The target is a helix-turn-helix domain-containing protein from Gammaproteobacteria, or possibly one domain of it: IPADPLVGIHEHPAQPWSLESLAARAGMSRSAFARSFHDTVGCTPGQYLQDWRIALVQRGLRQGRPLKQLADEVGYAGEAALSRAFKAQVGHSPRMWRKSSL

The starting binder is a nanobody: QVQLQESGGGLVQAGGSLRLSCAASGSTLGIKFMGWYRQAPGKEREQVAGIVLFDDTIYADSVKGRFTISRDNDTVYLQMNSLKPEDTAVYYCAARTWGSSGSSDSADYWGQGTQVTVSS

In silico complex, binder last:
Amino acid sequence: IPADPLVGIHEHPAQPWSLESLAARAGMSRSAFARSFHDTVGCTPGQYLQDWRIALVQRGLRQGRPLKQLADEVGYAGEAALSRAFKAQVGHSPRMWRKSSL
Amino acid sequence: QVQLQESGGGLVQAGGSLRLSCAASGSTLGIKFMGWYRQAPGKEREQVAGIVLFDDTIYADSVKGRFTISRDNDTVYLQMNSLKPEDTAVYYCAARTWGSSGSSDSADYWGQGTQVTVSS
């Protein structure tokens, strides 16, 4: 798989990436990209994007940054939307995760 | 599919040092983070140290200042200094992959474990 779609997600996590825009960045058709991405990374591009955004939030929470700022920086509509996505992906609310995480 | 192989455990006197290694192979591009857990007899498995996003490191309070996690490509190391009898446990290498969901207390892949015994 070309590296360009991963670089795009990593450098611009708030951008409203789609399967189409990521595939175009790789120079591939939508279906070929989706297949190649899953075979290489082990999940879909959408799953990767969401997991990357949540990982950035986790880093920001360890640094003591407010959840509202983090939501904006990684492309969530607001703190409530990020909190729901965080709990769904991580298994704990951001508040609980911060208290119990290493 | 990810495989994890630990090495470096053993018996050491209190105050001594050990270095654990964990080599990852297989689909390593899918690895989100790697780390070390330990389980002492009669206790629950606990996270000891991890390498997370951007090679940032995290540590349990009980080991801060004594243990150092580092990474070289697909191999992760745990340097354990100033060991105490309380550090006696089976140490497990663990990895979590991108796109998985669930509690941050779990991992997707585990090594077989390596015994660390610290005598007083």

The site is mostly helical. The binder's L53 and F54, in CDR2, and W98, in CDR3, cover a hydrophobic patch formed by target Y48, W52, A55 and L56. Beside it, target D51 makes a salt bridge with binder K32 and a hydrogen bond with the backbone of binder G99, while target R59 pairs with binder D56. All structures and binding effects here are inferred by computation, not observed. Numbering is sequential along each chain, and substitutions are always in the binder.

The first mutant, L29→R, L53→M and R96→K, ranks lower than the start. L53 rests on target W52, A55 and L56, whereas L29 in CDR1 and R96 in CDR3 only graze the target. Disturbing the leucine is a plausible cost, but the mutant cannot be placed reliably enough to tell.

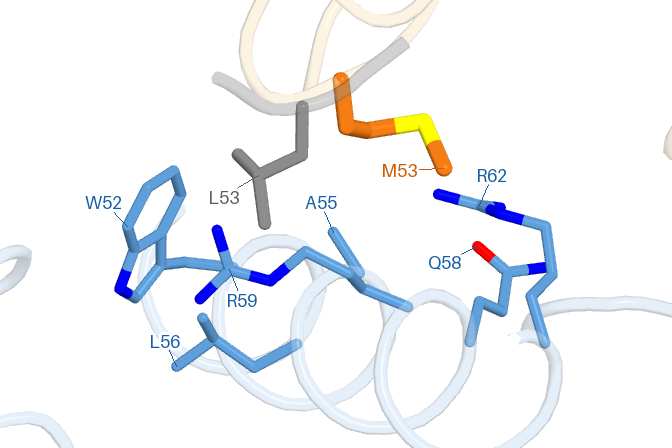
L53→M near target W52, A55 and L56, with the old side chain gray, the new one orange and the target's residues blue. Only one of the repeated predictions is pictured each time, with dashes for its possible hydrogen bonds; a bond that most other predictions lack is treated as absent in the text.

Pairing G30→L in CDR1 with Y59→I in CDR2 is inferior to the start by the score. The original residues merely brush target V41 and L102, respectively, and the mutant has no dependable pose. Such marginal contacts do not explain the loss.

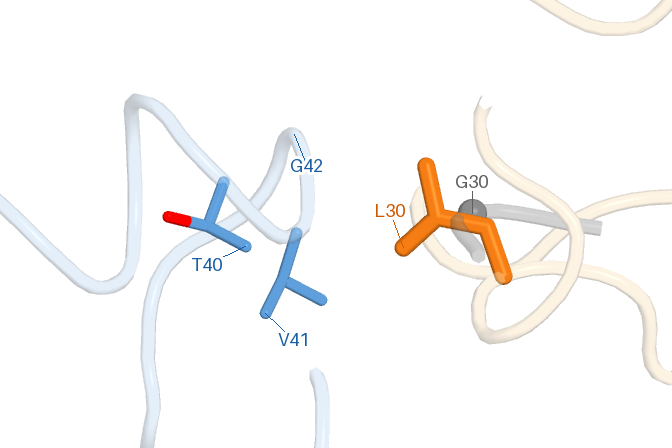
G30→L beside target T40, V41 and G42.

With L53→I, G99→S and S104→G, the design ranks below the start, and its placement is uncertain. Isoleucine moves a branch closer to the backbone over the hydrophobic patch, and serine adds a side chain where CDR3 bonds to target D51. Either could spoil a close fit, while glycine at the peripheral 104 could loosen the loop.

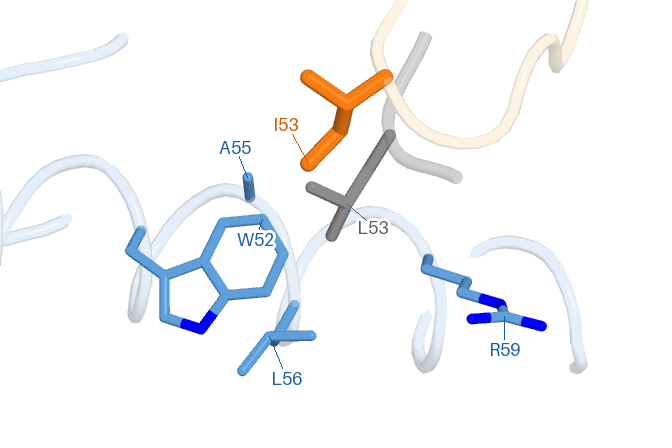
L53→I with target W52, A55, L56 and R59.

D56→N alone ranks lower than the start. Asparagine keeps roughly the shape of aspartate but lacks the charge for the salt bridge to target R59. No trustworthy pose emerges, and the likely reading is that this arrangement of CDR2 relies on the ion pair.

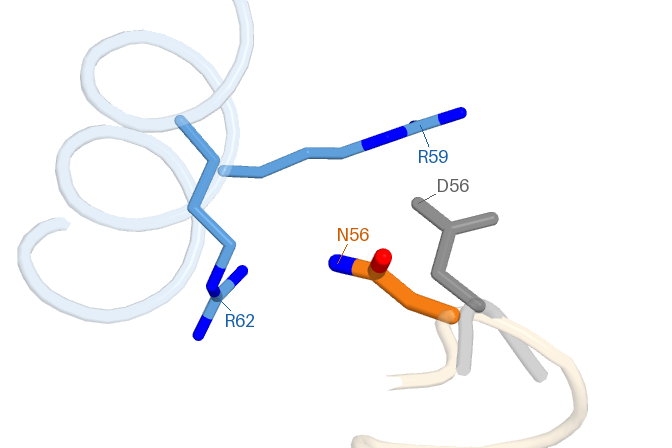
D56→N laid onto the earlier design's pose, near target R59 and R62.

W98→F ranks higher than the start and becomes the running best. The smaller CDR3 ring still lies against target Y48, D51 and W52, and may fit there more easily. Around it, binder F54 gains target A55, and binder D56 switches its salt bridge from target R59 to R62. Binder K32 loses its packing against target D51, as does binder I58 against target L102.

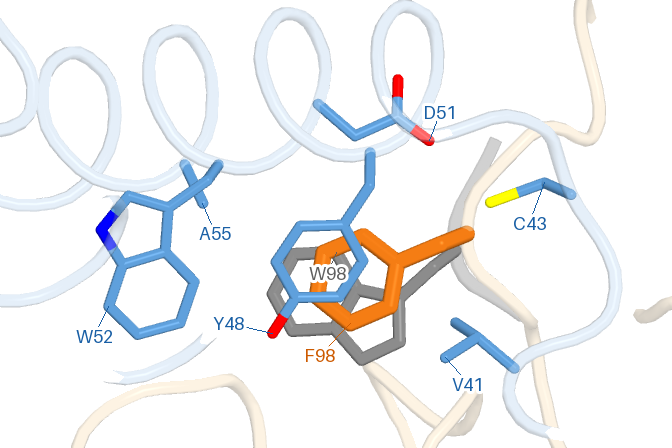
W98→F among target Y48, D51 and W52.

The mutant carrying F54→D and F98→R ranks far lower than the running best. F54 spans target W52, A55, L56 and R59, and F98 covers the adjoining surface. Although target R59 and D51 offer complementary charges, no convincing complex is predicted, probably because charged side chains cannot replace the nonpolar packing of the rings.

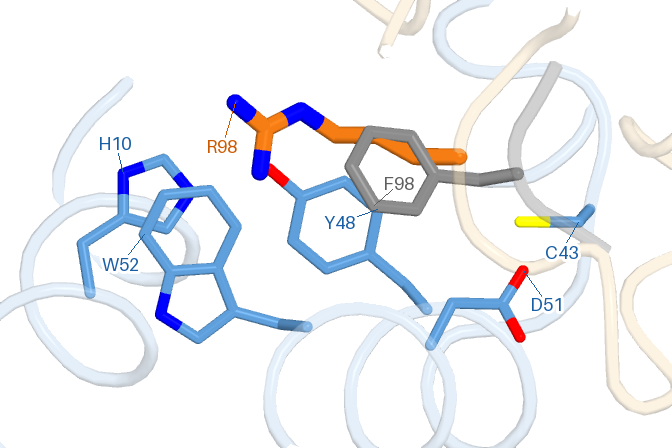
F98→R laid onto the earlier design's pose, near target Y48, D51 and W52.

S104→P ranks about level with the running best and is not kept. The CDR3 serine only skims target V90, while proline sits against it. A nonpolar ring suits a valine neighbour, but the added contact brings no clear benefit here.

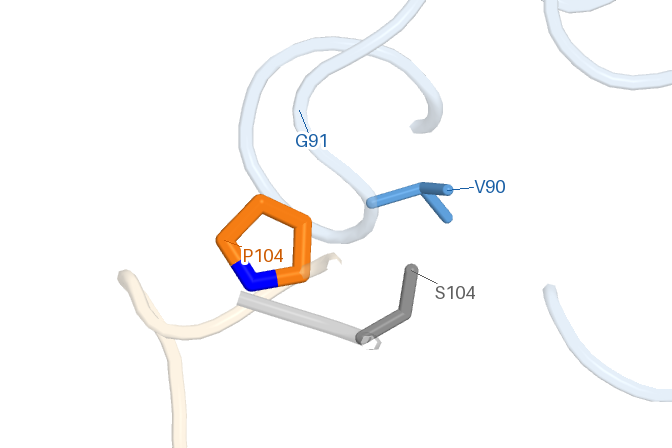
S104→P next to target V90 and G91.

Together, S27→M, D56→I and G102→D are far inferior by the score. Isoleucine cannot keep the salt bridge from D56 to target R62. S27 in CDR1 and G102 in CDR3 make only glancing contacts, around target T40 and Q89 respectively, so the lost bridge is the obvious suspect, though there is no reliable pose to check it against.

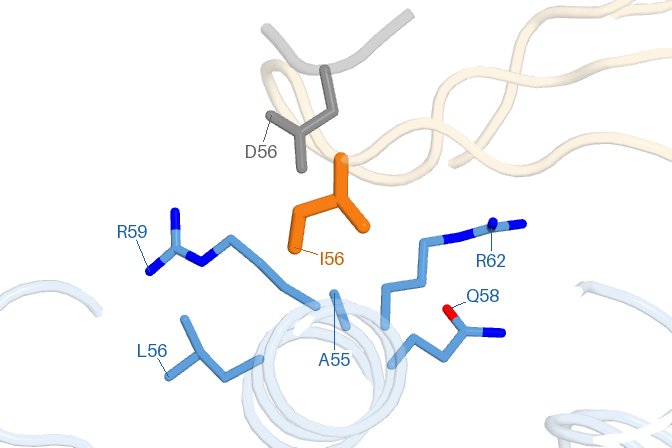
D56→I near target Q58, R59 and R62.

I58→N ranks lower than the running best. Neither residue at this CDR2 position holds a steady contact with the target, but binder L53 loses its packing against target A55. The cost may therefore be indirect, through a small adjustment of the loop in this pose.

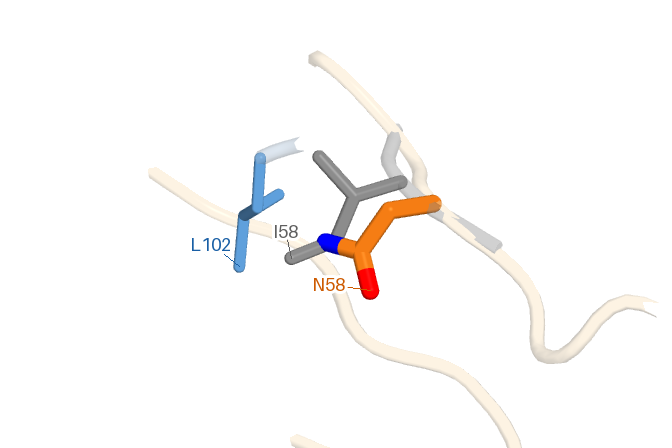
I58→N with target L102.

D56→N, now on the F98 background, ranks far lower. The aspartate's partner here is target R62, and removing the charge again leaves the binder without a well-defined position. This single substitution suggests that the interface, as it stands, leans heavily on the salt bridge.

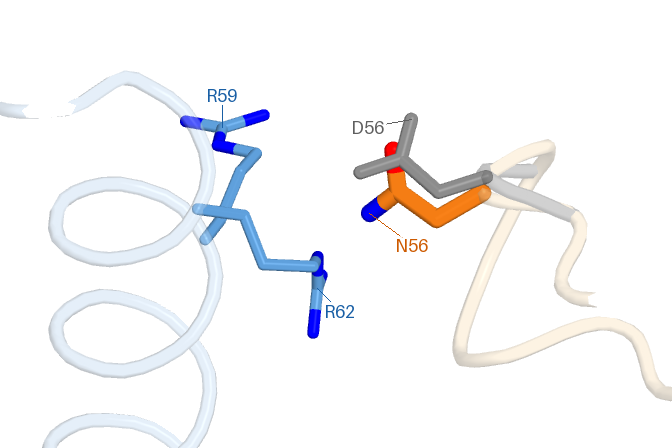
D56→N superimposed on the earlier design's pose, with target R59 and R62.

The score finds F54→H, G99→A and G102→F far inferior to the running best. Histidine offers a more polar ring to target W52, A55 and L56, alanine may crowd the backbone bond to target D51, and phenylalanine adds bulk near target Q89 and V90. The pose is unresolved and the effects cannot be separated.

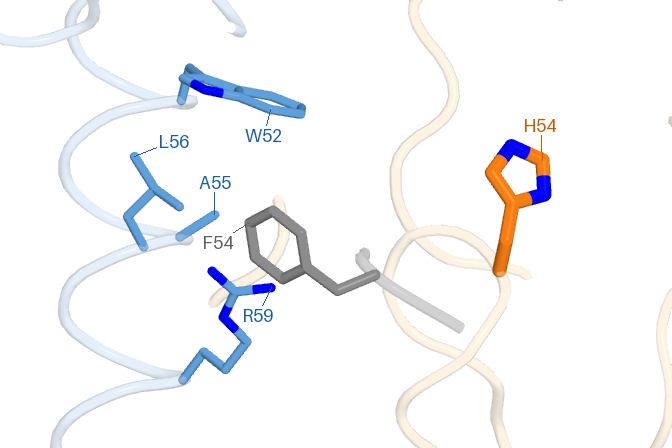
F54→H laid onto the earlier design's pose, near target W52, A55, L56 and R59.

L53→F with F98→W ranks far lower. This undoes the helpful substitution at 98 while enlarging the residue that meets target W52 and A55. Two bigger side chains may overfill the patch, although the model is too uncertain to show it.

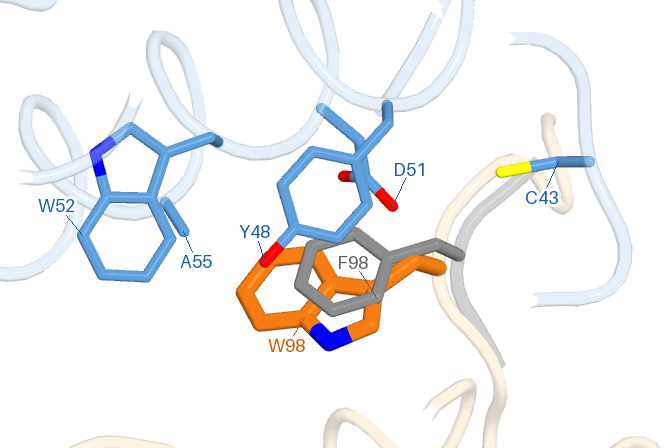
F98→W among target Y48, D51, W52 and A55.

Combining D56→G, F98→V and S104→R gives a mutant far inferior by the score, with no settled pose. Glycine gives up the bridge to target R62, valine has less reach than a ring toward target Y48 and W52, and arginine brings charge near target V90. Any of these could contribute.

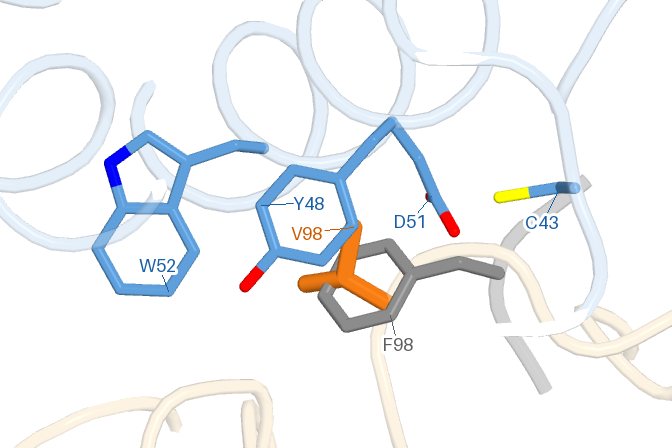
F98→V with target C43, Y48, D51 and W52.

F54→Q, F98→R and S101→N together rank far below the running best. Binder S101 hardly meets target Q89, but both phenylalanines lie on the hydrophobic patch. Replacing the pair with polar residues again yields no credible complex, consistent with a need for nonpolar cover there.

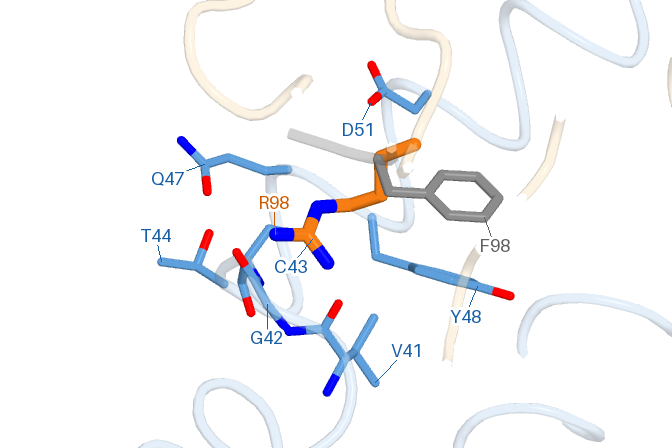
F98→R superimposed on the earlier design's pose, near target C43, Q47, Y48 and D51.

The mutant with V52→W, I58→N and S104→P ranks higher, and all three substitutions pass into the running best. The pose shifts. In CDR2, where valine only grazed target R62, tryptophan lies against target Q58, V90 and W97, and N58 now reaches target W97, S100 and S101. In CDR3, P104 rests on the target's loop residues G91 and H92.

Binder K32 regains packing on target D51 and bonds to target Q89, and binder D56 adds packing on target R59. In exchange, binder F98 leaves target W52, and binder S100 loses its backbone bond to target Q89. Since I58→N alone was unfavorable and S104→P neutral, the broad new ring is the likely driver, though it may depend on its companions.

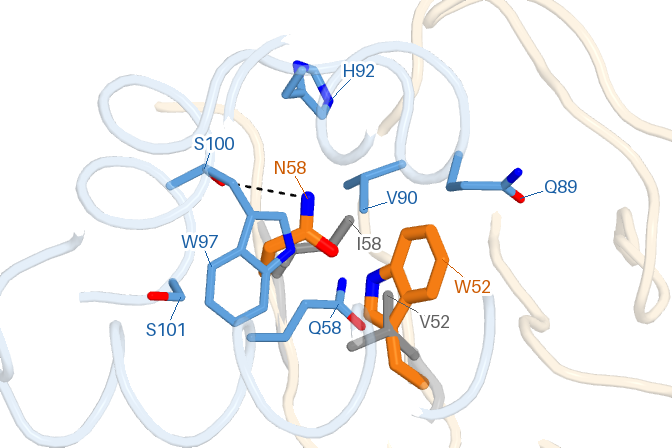
V52→W and I58→N, with the old binder laid onto the new pose, near target Q58, V90, W97 and S100.

G30→L, D56→N and G102→T are together superior by the score and are carried forward. Leucine gives CDR1 a hydrophobic contact with target V41. N56 keeps target W97 but gives up target R59 and R62, salt bridge included, and T102 loses the glycine's backbone bond to target A88.

Elsewhere, the backbone of binder T57 bonds to target R62, binder R96 moves its hydrogen bond from the backbone of target V90 to that of Q89, and binder P104 gains target V90, while binder K64 releases target K99 and S100. D56→N was costly twice before. Perhaps the shifted pose, with packing around target W97 and another partner for R62, makes the charge dispensable, or perhaps the other substitutions outweigh its loss.

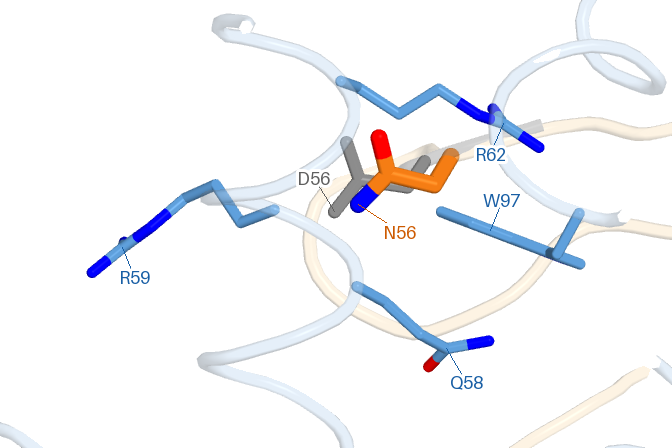
D56→N among target Q58, R59, R62 and W97.

L30→M with N58→I ranks higher and becomes the running best. Methionine preserves the contact with target V41. N58 by now only brushes target S100, whereas isoleucine fits against both target W97 and S100. A nonpolar side chain beside that indole is a reasonable source of the gain, but methionine may share the credit.

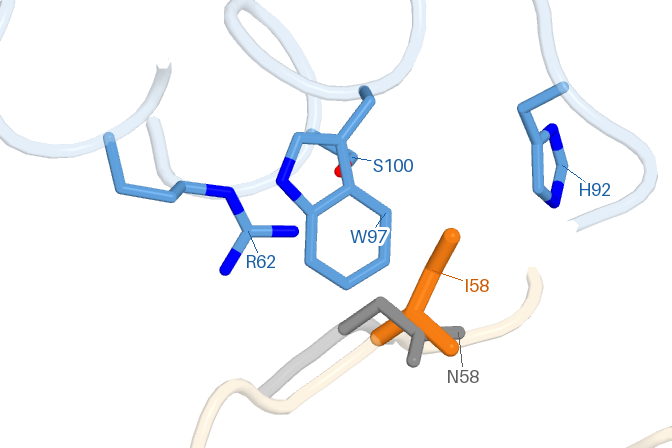
N58→I near target R62, H92, W97 and S100.

With W52→L, I58→N and P104→Q, the design is far inferior by the score. Leucine keeps target W97 but loses Q58 and V90, N58 trades its packing for a hydrogen bond to target R62, and Q104 no longer rests on target G91. Binder K32 also loses its bond to target Q89, and binder N56 moves from target W97 to R62. A regained contact between binder L53 and target W52 apparently cannot offset the thinner packing around target W97.

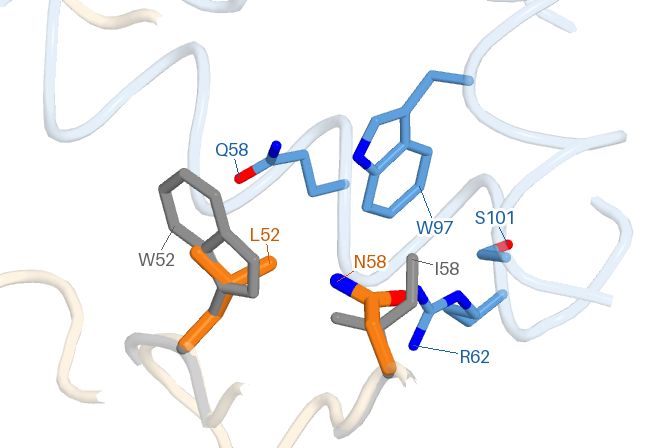
I58→N and W52→L, with the old binder laid onto the new pose, near target Q58, R62 and W97.

The mutant T57→A, G99→A and S100→Y ranks far lower and cannot be positioned with confidence. T57 in CDR2 and G99 in CDR3 bond through their backbones to target R62 and D51, respectively. Alanine could in principle do the same, so altered loop shape or crowding is a plausible cause, especially with a tyrosine replacing a serine that just reached target D51.

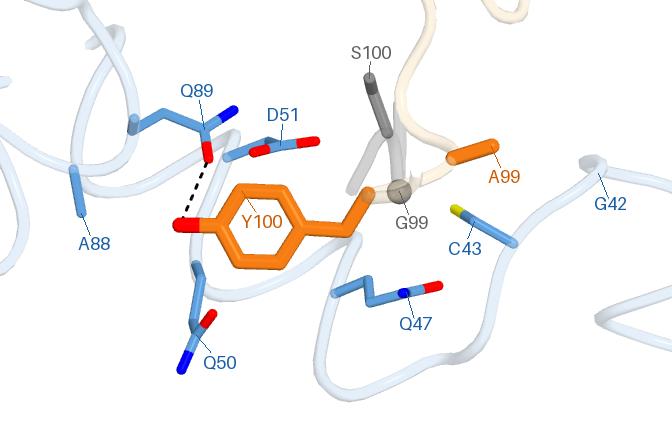
G99→A and S100→Y near target Q47, D51, A88 and Q89.

The best design overall carries G30→M, V52→W, D56→N, W98→F and S104→P, ranks far higher than the start and has a confidently predicted interface: QVQLQESGGGLVQAGGSLRLSCAASGSTLMIKFMGWYRQAPGKEREQVAGIWLFDNTIYADSVKGRFTISRDNDTVYLQMNSLKPEDTAVYYCAARTFGSSTSPDSADYWGQGTQVTVSS

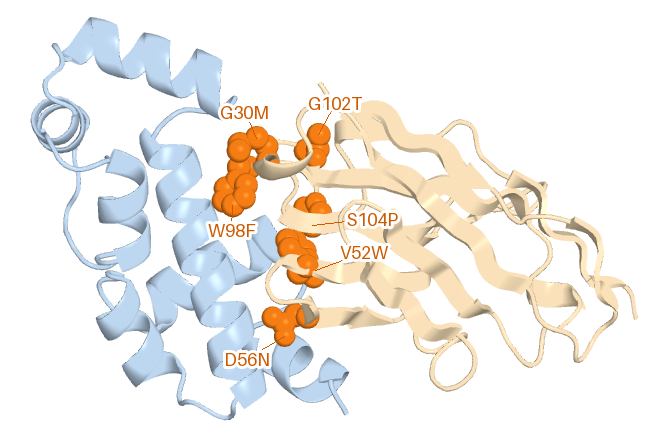
The whole final complex, with the target pale blue, the binder pale orange and the side chains that differ from the start as orange spheres.

The predictions favor a binder that covers two largely nonpolar areas of this target. On the first, binder F54 lies across target W52, A55, L56 and R59, with binder L53 on target A55 and binder F98 on target Y48 and D51. Phenylalanine is preferred to tryptophan at 98. The second area, around target V90 and W97, takes a large aromatic at binder 52, supported by isoleucine at 58 and proline at 104. At the edge, methionine or leucine at binder 30 meets target V41. The benefits at these four positions appear only in combinations.

The favored polar contacts are a lysine at binder 32 for target D51 and Q89, the backbone of a glycine at 99 for target D51, and the backbone at 57 for target R62. Binder 56 prefers aspartate in the earlier poses, and asparagine appears acceptable once the second area is covered. The predictions argue against removing that charge without such support and, on the evidence of combined substitutions, against polar or charged residues at 54 and 98, replacing L53, adding a side chain at 99, or shrinking the tryptophan at binder 52.